Engineer: The target is a polyketide cyclase from Ilumatobacter, with this sequence: MGIASEHLVRFAASRAEVWAALTRTDRYRSWWPWLRDFDGRGFDEGERWQCAVRPPLPYTLRFAITLTEVVTHEFVGARLDGDIVGHAQLGLHDAEHGCVLELVSDLHAAGGVAGFVGRYIPPLARFGHDWVIENGAQQFRAAELAPSAGDQVPE

The starting minibinder is: SEEEILRILAQYPEFYYGISPEELAREFLEFLRRYGGGEAREELKRIIKSKSDEELLRRFSAFVEKYGLSDKETVLAFHIVMPKRSEYLEANN

Backbone model:
Amino acid sequence: MGIASEHLVRFAASRAEVWAALTRTDRYRSWWPWLRDFDGRGFDEGERWQCAVRPPLPYTLRFAITLTEVVTHEFVGARLDGDIVGHAQLGLHDAEHGCVLELVSDLHAAGGVAGFVGRYIPPLARFGHDWVIENGAQQFRAAELAPSAGDQVPE
Amino acid sequence: SEEEILRILAQYPEFYYGISPEELAREFLEFLRRYGGGEAREELKRIIKSKSDEELLRRFSAFVEKYGLSDKETVLAFHIVMPKRSEYLEANN
Repeated sequence: MGIASEHLVRFAASRAEVWAALTRTDRYRSWWPWLRDFDGRGFDEGERWQCAVRPPLPYTLRFAITLTEVVTHEFVGARLDGDIVGHAQLGLHDAEHGCVLELVSDLHAAGGVAGFVGRYIPPLARFGHDWVIENGAQQFRAAELAPSAGDQVPE
Repeated sequence: SEEEILRILAQYPEFYYGISPEELAREFLEFLRRYGGGEAREELKRIIKSKSDEELLRRFSAFVEKYGLSDKETVLAFHIVMPKRSEYLEANN
């Protein structure tokens, strides 16, 4: 019983520029107010990040993200465990005027309040998941990548 | 009221990706009219006053089942409930 998702986010910046911004783990909390706690120190294969996330729902999710595969400028594979369990992948692909970030995941809530919502009110769980990804992508773009004359990618 | 609902939804424009706050407000008001408004509204008021967020979620889940809310209606109803709960808790602190 998980939420499988795929999101495509277009950036006017190159893969290298987007990747460089993504490695700034020290800046994640300033980008994402909903990221209430975060201890990631690096962006390398084997890194394990402890996270606390508050979506627009009345509970906080605490989980770890382990970077299982990192291919510079191309791909990140991750495993999640804790309040959220599953896998996620991030791919960067060249595009005509920048790049496209593809985020693919299969995640589920592992119990407690989040597990109750996932089991009995699935639309809320899906909403929280999609909000974090879509809102997070917009906040990241606005914070770290130069605005391209209002040429924002709709999501 | 529609104005009040629009004011609440305007605080969260991104979480309704692809749908305007005005369209969402109209759909929620249509839901209230369809289900007799008064009874459902009173039940939502009781849910807002739940003693804990866990109890709120249990009552809200039962509300969704009782009225057969669609996925969109479920999300809309919840995001009207939560700001009102914040107002209630603040007023009774």

Analyst: All structures and binding outcomes here are a model's predictions about the interface, computed rather than measured.

Engineer: What does F15Y/F78L do to the binder?

Analyst: It scores below the starting design, which remains the running best. Originally, binder F15 in helix 1 rests on target F127, and binder F78 in helix 5 lies against target L57, P58 and L124. Leucine may fill that nonpolar patch less fully, but the mutant cannot be placed reliably, and neither mutation can be blamed alone.

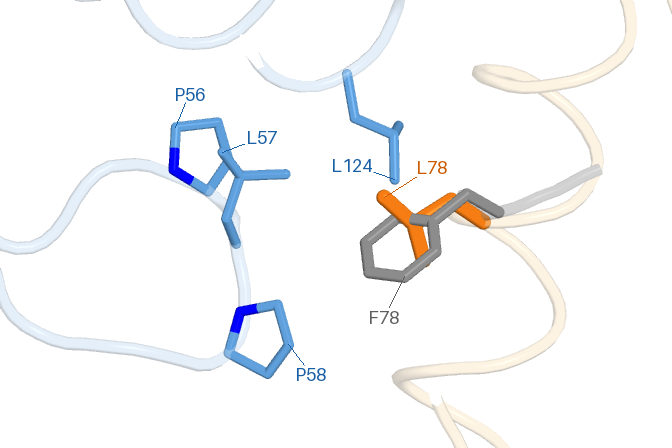
F78L is overlaid on the earlier pose, with the old side chain gray, the new one orange, and target P56, L57, P58 and L124 blue. These views use one predicted model apiece and draw its polar contacts as dashes; only those that persist from model to model count as bonds in the text.

Engineer: How about L57G/D71Q?

Analyst: The pair is predicted to diminish binding and is dropped. Binder L57 in helix 4 touches target P58, F116 and V117, while binder D71 in helix 5 meets target P123. The mutant's pose is uncertain. Glycine removes a hydrophobic side chain and tends to loosen helices, a plausible cost, though D71Q may contribute.

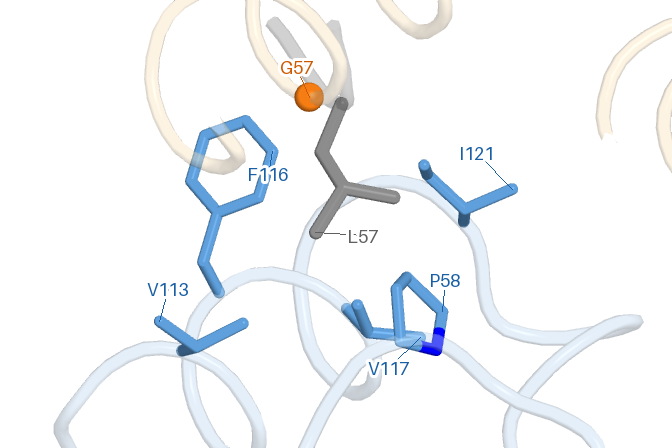
Binder L57G is superimposed on the earlier pose beside target P58, V113, F116, V117 and I121.

Engineer: And T74V on its own?

Analyst: This mutant scores above the starting design and becomes the running best. Binder position 74, in helix 5, contacts target P123 before and after. Valine keeps threonine's branched shape but replaces its hydroxyl with a methyl, which probably suits the nonpolar proline ring better.

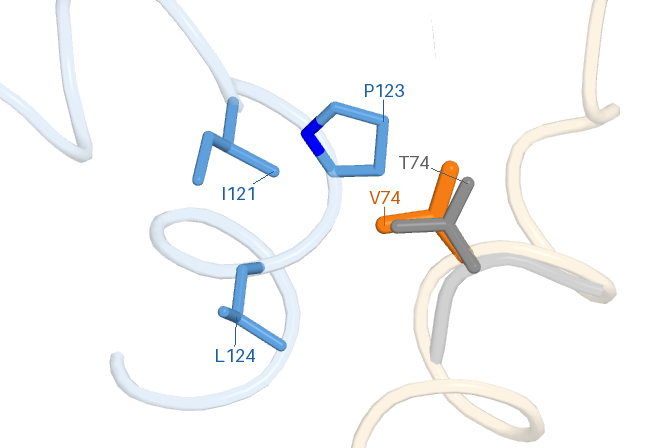
T74V appears with target I121, P123 and L124.

Engineer: What happens when F15R is added?

Analyst: Predicted binding is essentially unchanged, so it is not kept. The binder trades its aromatic contact with target F127 for an arginine hydrogen bond to target Q138, and binder Y16 settles against target W131. The gains may simply offset the loss.

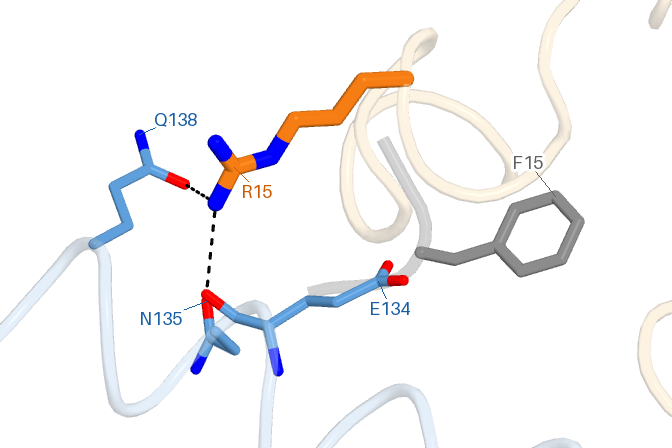
F15R is shown near target E134, N135 and Q138, with the old binder overlaid on the new pose.

Engineer: What about the combination F15R/V75L?

Analyst: It is predicted to boost binding, and both mutations carry forward. In helix 5, binder V75 touches only target F127 in the running best, whereas leucine reaches P123, L124 and F127. Binder R15 leaves target F127 and just grazes E134, and binder D53 gains a salt bridge to target R54. Since F15R alone is neutral, leucine's longer reach across this hydrophobic surface is the likelier cause.

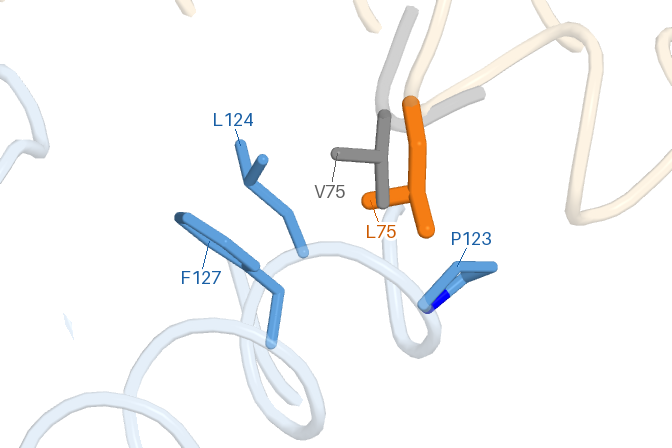
V75L is drawn beside target P123, L124 and F127.

Engineer: How does D53W/V74L fare?

Analyst: It scores far below the running best and is discarded. Binder D53, in helix 4, pairs with target R54 and touches P58, while binder V74 sits on target P123. Tryptophan cannot form that salt bridge, and both replacements add bulk that may not fit. Without a trustworthy pose for the mutant, these remain guesses.

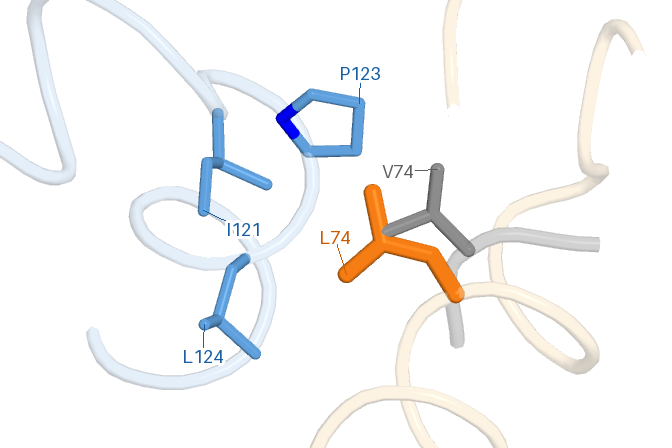
V74L is shown with target I121, P123 and L124.

Engineer: What comes of I8G/S61A?

Analyst: The mutant scores above the running best and replaces it. Binder position 8, in helix 1, has no lasting target contact either way. Binder position 61, in helix 4, lies against target F116 and I121 in both versions. Alanine favors helices and removes a hydroxyl from a greasy patch, which could help, but its effect is not separated from that of I8G.

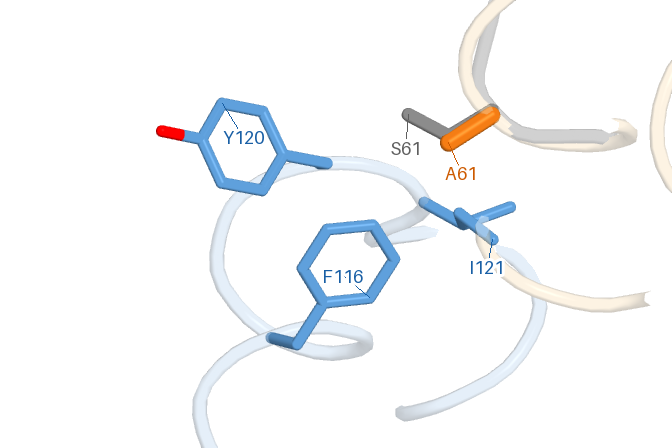
S61A appears beside target F116, Y120 and I121.

Engineer: And P13L/E30D/E65K?

Analyst: Together they are predicted to boost binding, so all three are kept. They sit in binder helices 1, 2 and 4, and none holds a contact with the target before or after. Elsewhere, binder Y12 picks up target D130, while binder D53 loses its salt bridge to target R54. These contacts do not explain the gain, which might come through the binder's own fold.

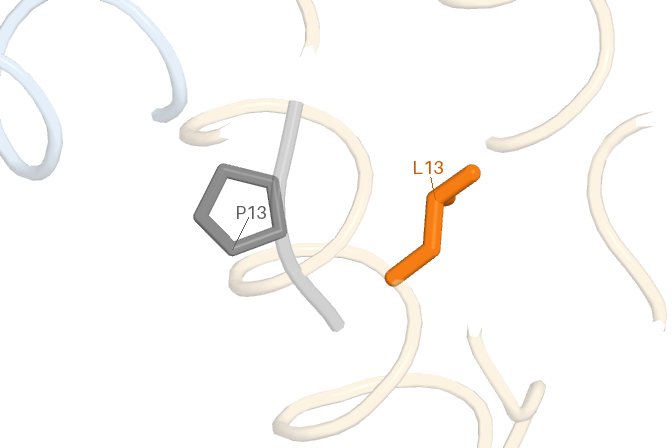
P13L is shown with the old binder overlaid on the new pose and no target residue near enough to draw.

Engineer: What does L57A/M82F give?

Analyst: It scores below the running best, which stands. Binder L57 spans target P58, Y59 and V117, but alanine there touches only F116. In helix 5, binder F82 keeps methionine's contact with target P58 and adds target L57. Binder L56 also gains target P58, while binder Y16 loses its hydrogen bond to target D130. The new packing may not repay these losses, though the two mutations are not separated.

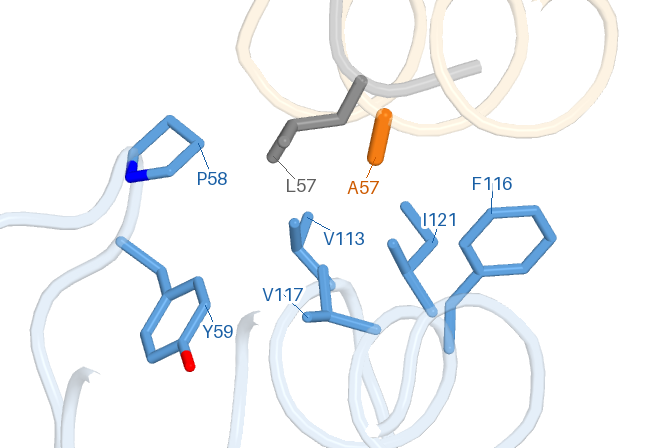
Binder L57A is drawn among target P58, Y59, V113, F116, V117 and I121.

Engineer: How about R15K/Y16Q/V74Y?

Analyst: That set is predicted to diminish binding sharply and is left behind. In the running best, binder R15 forms a salt bridge with target E134, its helix 1 neighbor Y16 hydrogen bonds to target D130, and binder V74 meets target P123. The mutant has no dependable placement. Shorter side chains at 15 and 16 might miss their partners, or tyrosine might crowd position 74.

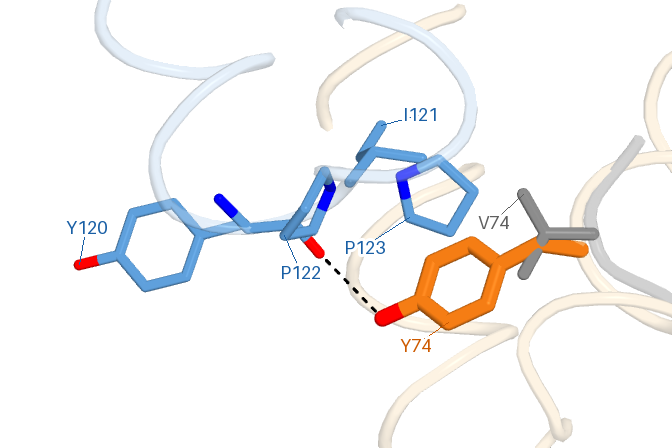
V74Y appears with target Y120, I121, P122 and P123.

Engineer: What about R15Y alone?

Analyst: It scores below the running best, so arginine stays. The salt bridge to target E134 disappears and binder Y15 finds no stable partner, although binder Y16 gains packing against target D130. A positive charge seems to suit this acidic neighborhood better than tyrosine does, but the earlier tie between arginine and phenylalanine suggests that its value depends on the surrounding design.

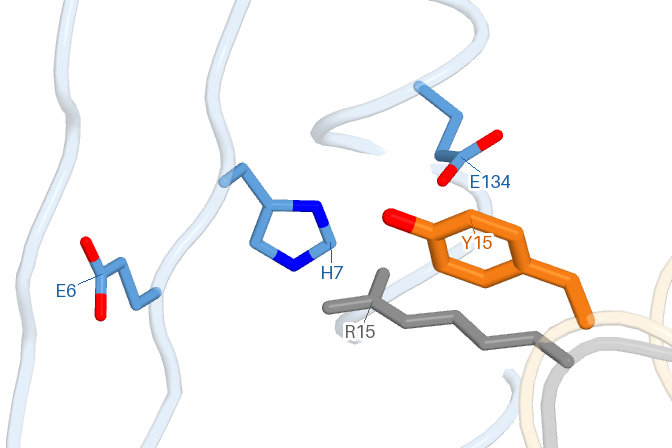
R15Y is shown near target E6, H7 and E134.

Engineer: What is the result for R15L/D71N/L75I?

Analyst: These mutations are predicted to diminish binding, and none is retained. Binder L15 loses touch with the target, giving up the salt bridge to E134, and binder Y16 again leans on target D130. Binder N71 still meets target P123, and binder I75 still covers target P123, L124 and F127. The lost charge pair would agree with R15Y, but the other two mutations may matter too.

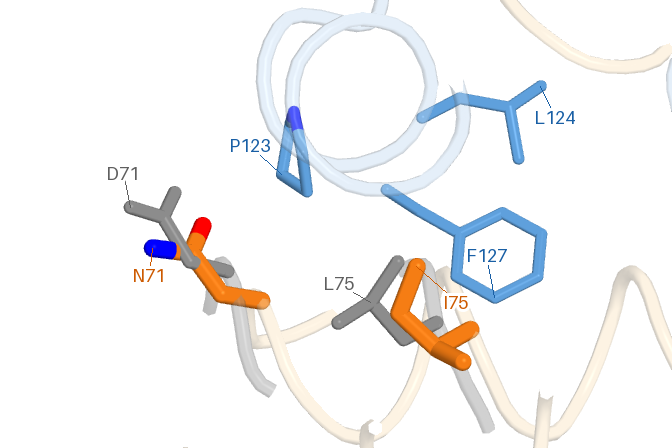
L75I and D71N are drawn beside target P123, L124 and F127.

Engineer: And L75W?

Analyst: This one scores far below the running best, so leucine remains. Tryptophan touches the same target residues, P123, L124 and F127, so the partners alone do not explain the drop. Taken with the valine result, it suggests a size preference, with leucine fitting the site and the rigid indole too bulky to sit well.

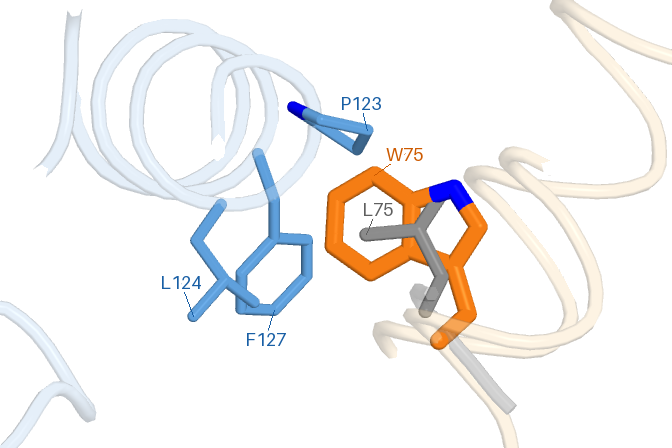
L75W appears against target P123, L124 and F127.

Engineer: What does L9W do?

Analyst: It is predicted to diminish binding and is not adopted. Binder position 9, in helix 1, touches target F127 with either side chain. However, binder L75 loses target L124 and F127, and binder H79 loses F127 too, even as binder D53 regains its salt bridge to target R54. The larger ring probably displaces helix 5 from their shared patch.

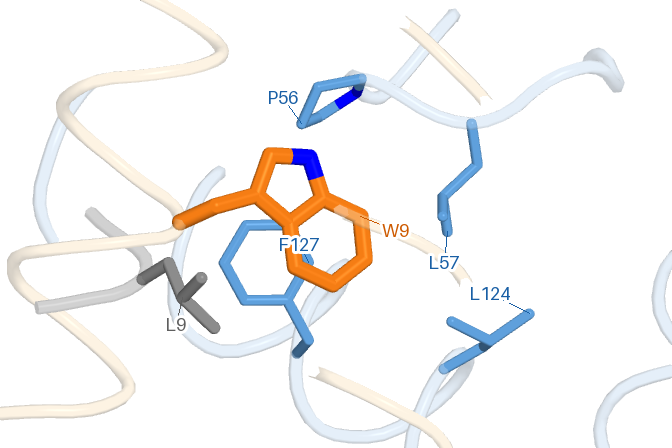
L9W is shown with target P56, L57, L124 and F127.

Engineer: How does E4K/I5A compare?

Analyst: It scores about level with the running best, which is unchanged. In helix 1, binder E4 has a backbone hydrogen bond with target W131 and binder I5 touches target P56, and both contacts vanish. Meanwhile, binder Y12 hydrogen bonds to target D130, binder Y16 switches its hydrogen bond from target D130 to E134, and binder D53 pairs with target R54. These rearrangements may compensate.

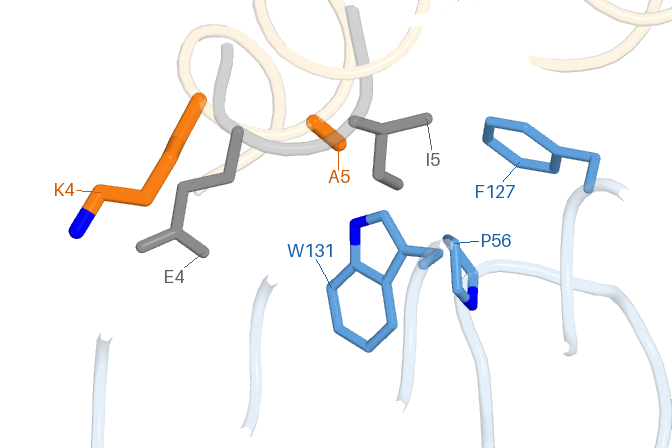
E4K and I5A are drawn near target P56, F127 and W131.

Engineer: Which design is best overall?

Analyst: The one carrying I8G/P13L/F15R/E30D/S61A/E65K/T74V/V75L. It scores far above the start, and its interface is predicted with confidence. Its sequence is: SEEEILRGLAQYLERYYGISPEELAREFLDFLRRYGGGEAREELKRIIKSKSDEELLRRFAAFVKKYGLSDKEVLLAFHIVMPKRSEYLEANN

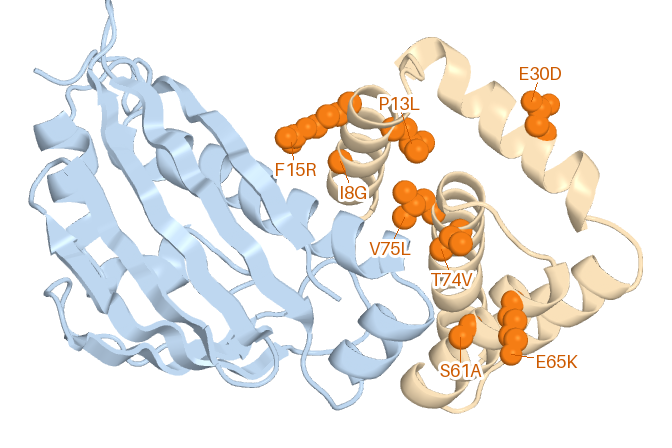
The whole final complex shows the target in pale blue and the binder in pale orange, with side chains that differ from the start as orange spheres.

Engineer: What does this target want from a binder?

Analyst: The predictions favor closely fitted nonpolar side chains on binder helices 4 and 5. Binder L57, F78 and M82 cover the target loop around P58, while binder F60 and A61 meet target I121, with A61 also on F116. Valine suits binder position 74 against target P123, and leucine suits position 75 across target P123, L124 and F127. Binder L9 and H79 share that F127 contact.

At the target's acidic edge, the favored design offers polar partners, binder R15 for target E134 and binder Y16 for target D130. The salt bridge to target R54 appears dispensable.

The predictions argue against tryptophan at binder positions 9 and especially 75, and against trading R15 for tyrosine. Shrinking binder L57 or F78 and enlarging V74 also look unfavorable, though that evidence comes only from combined mutations.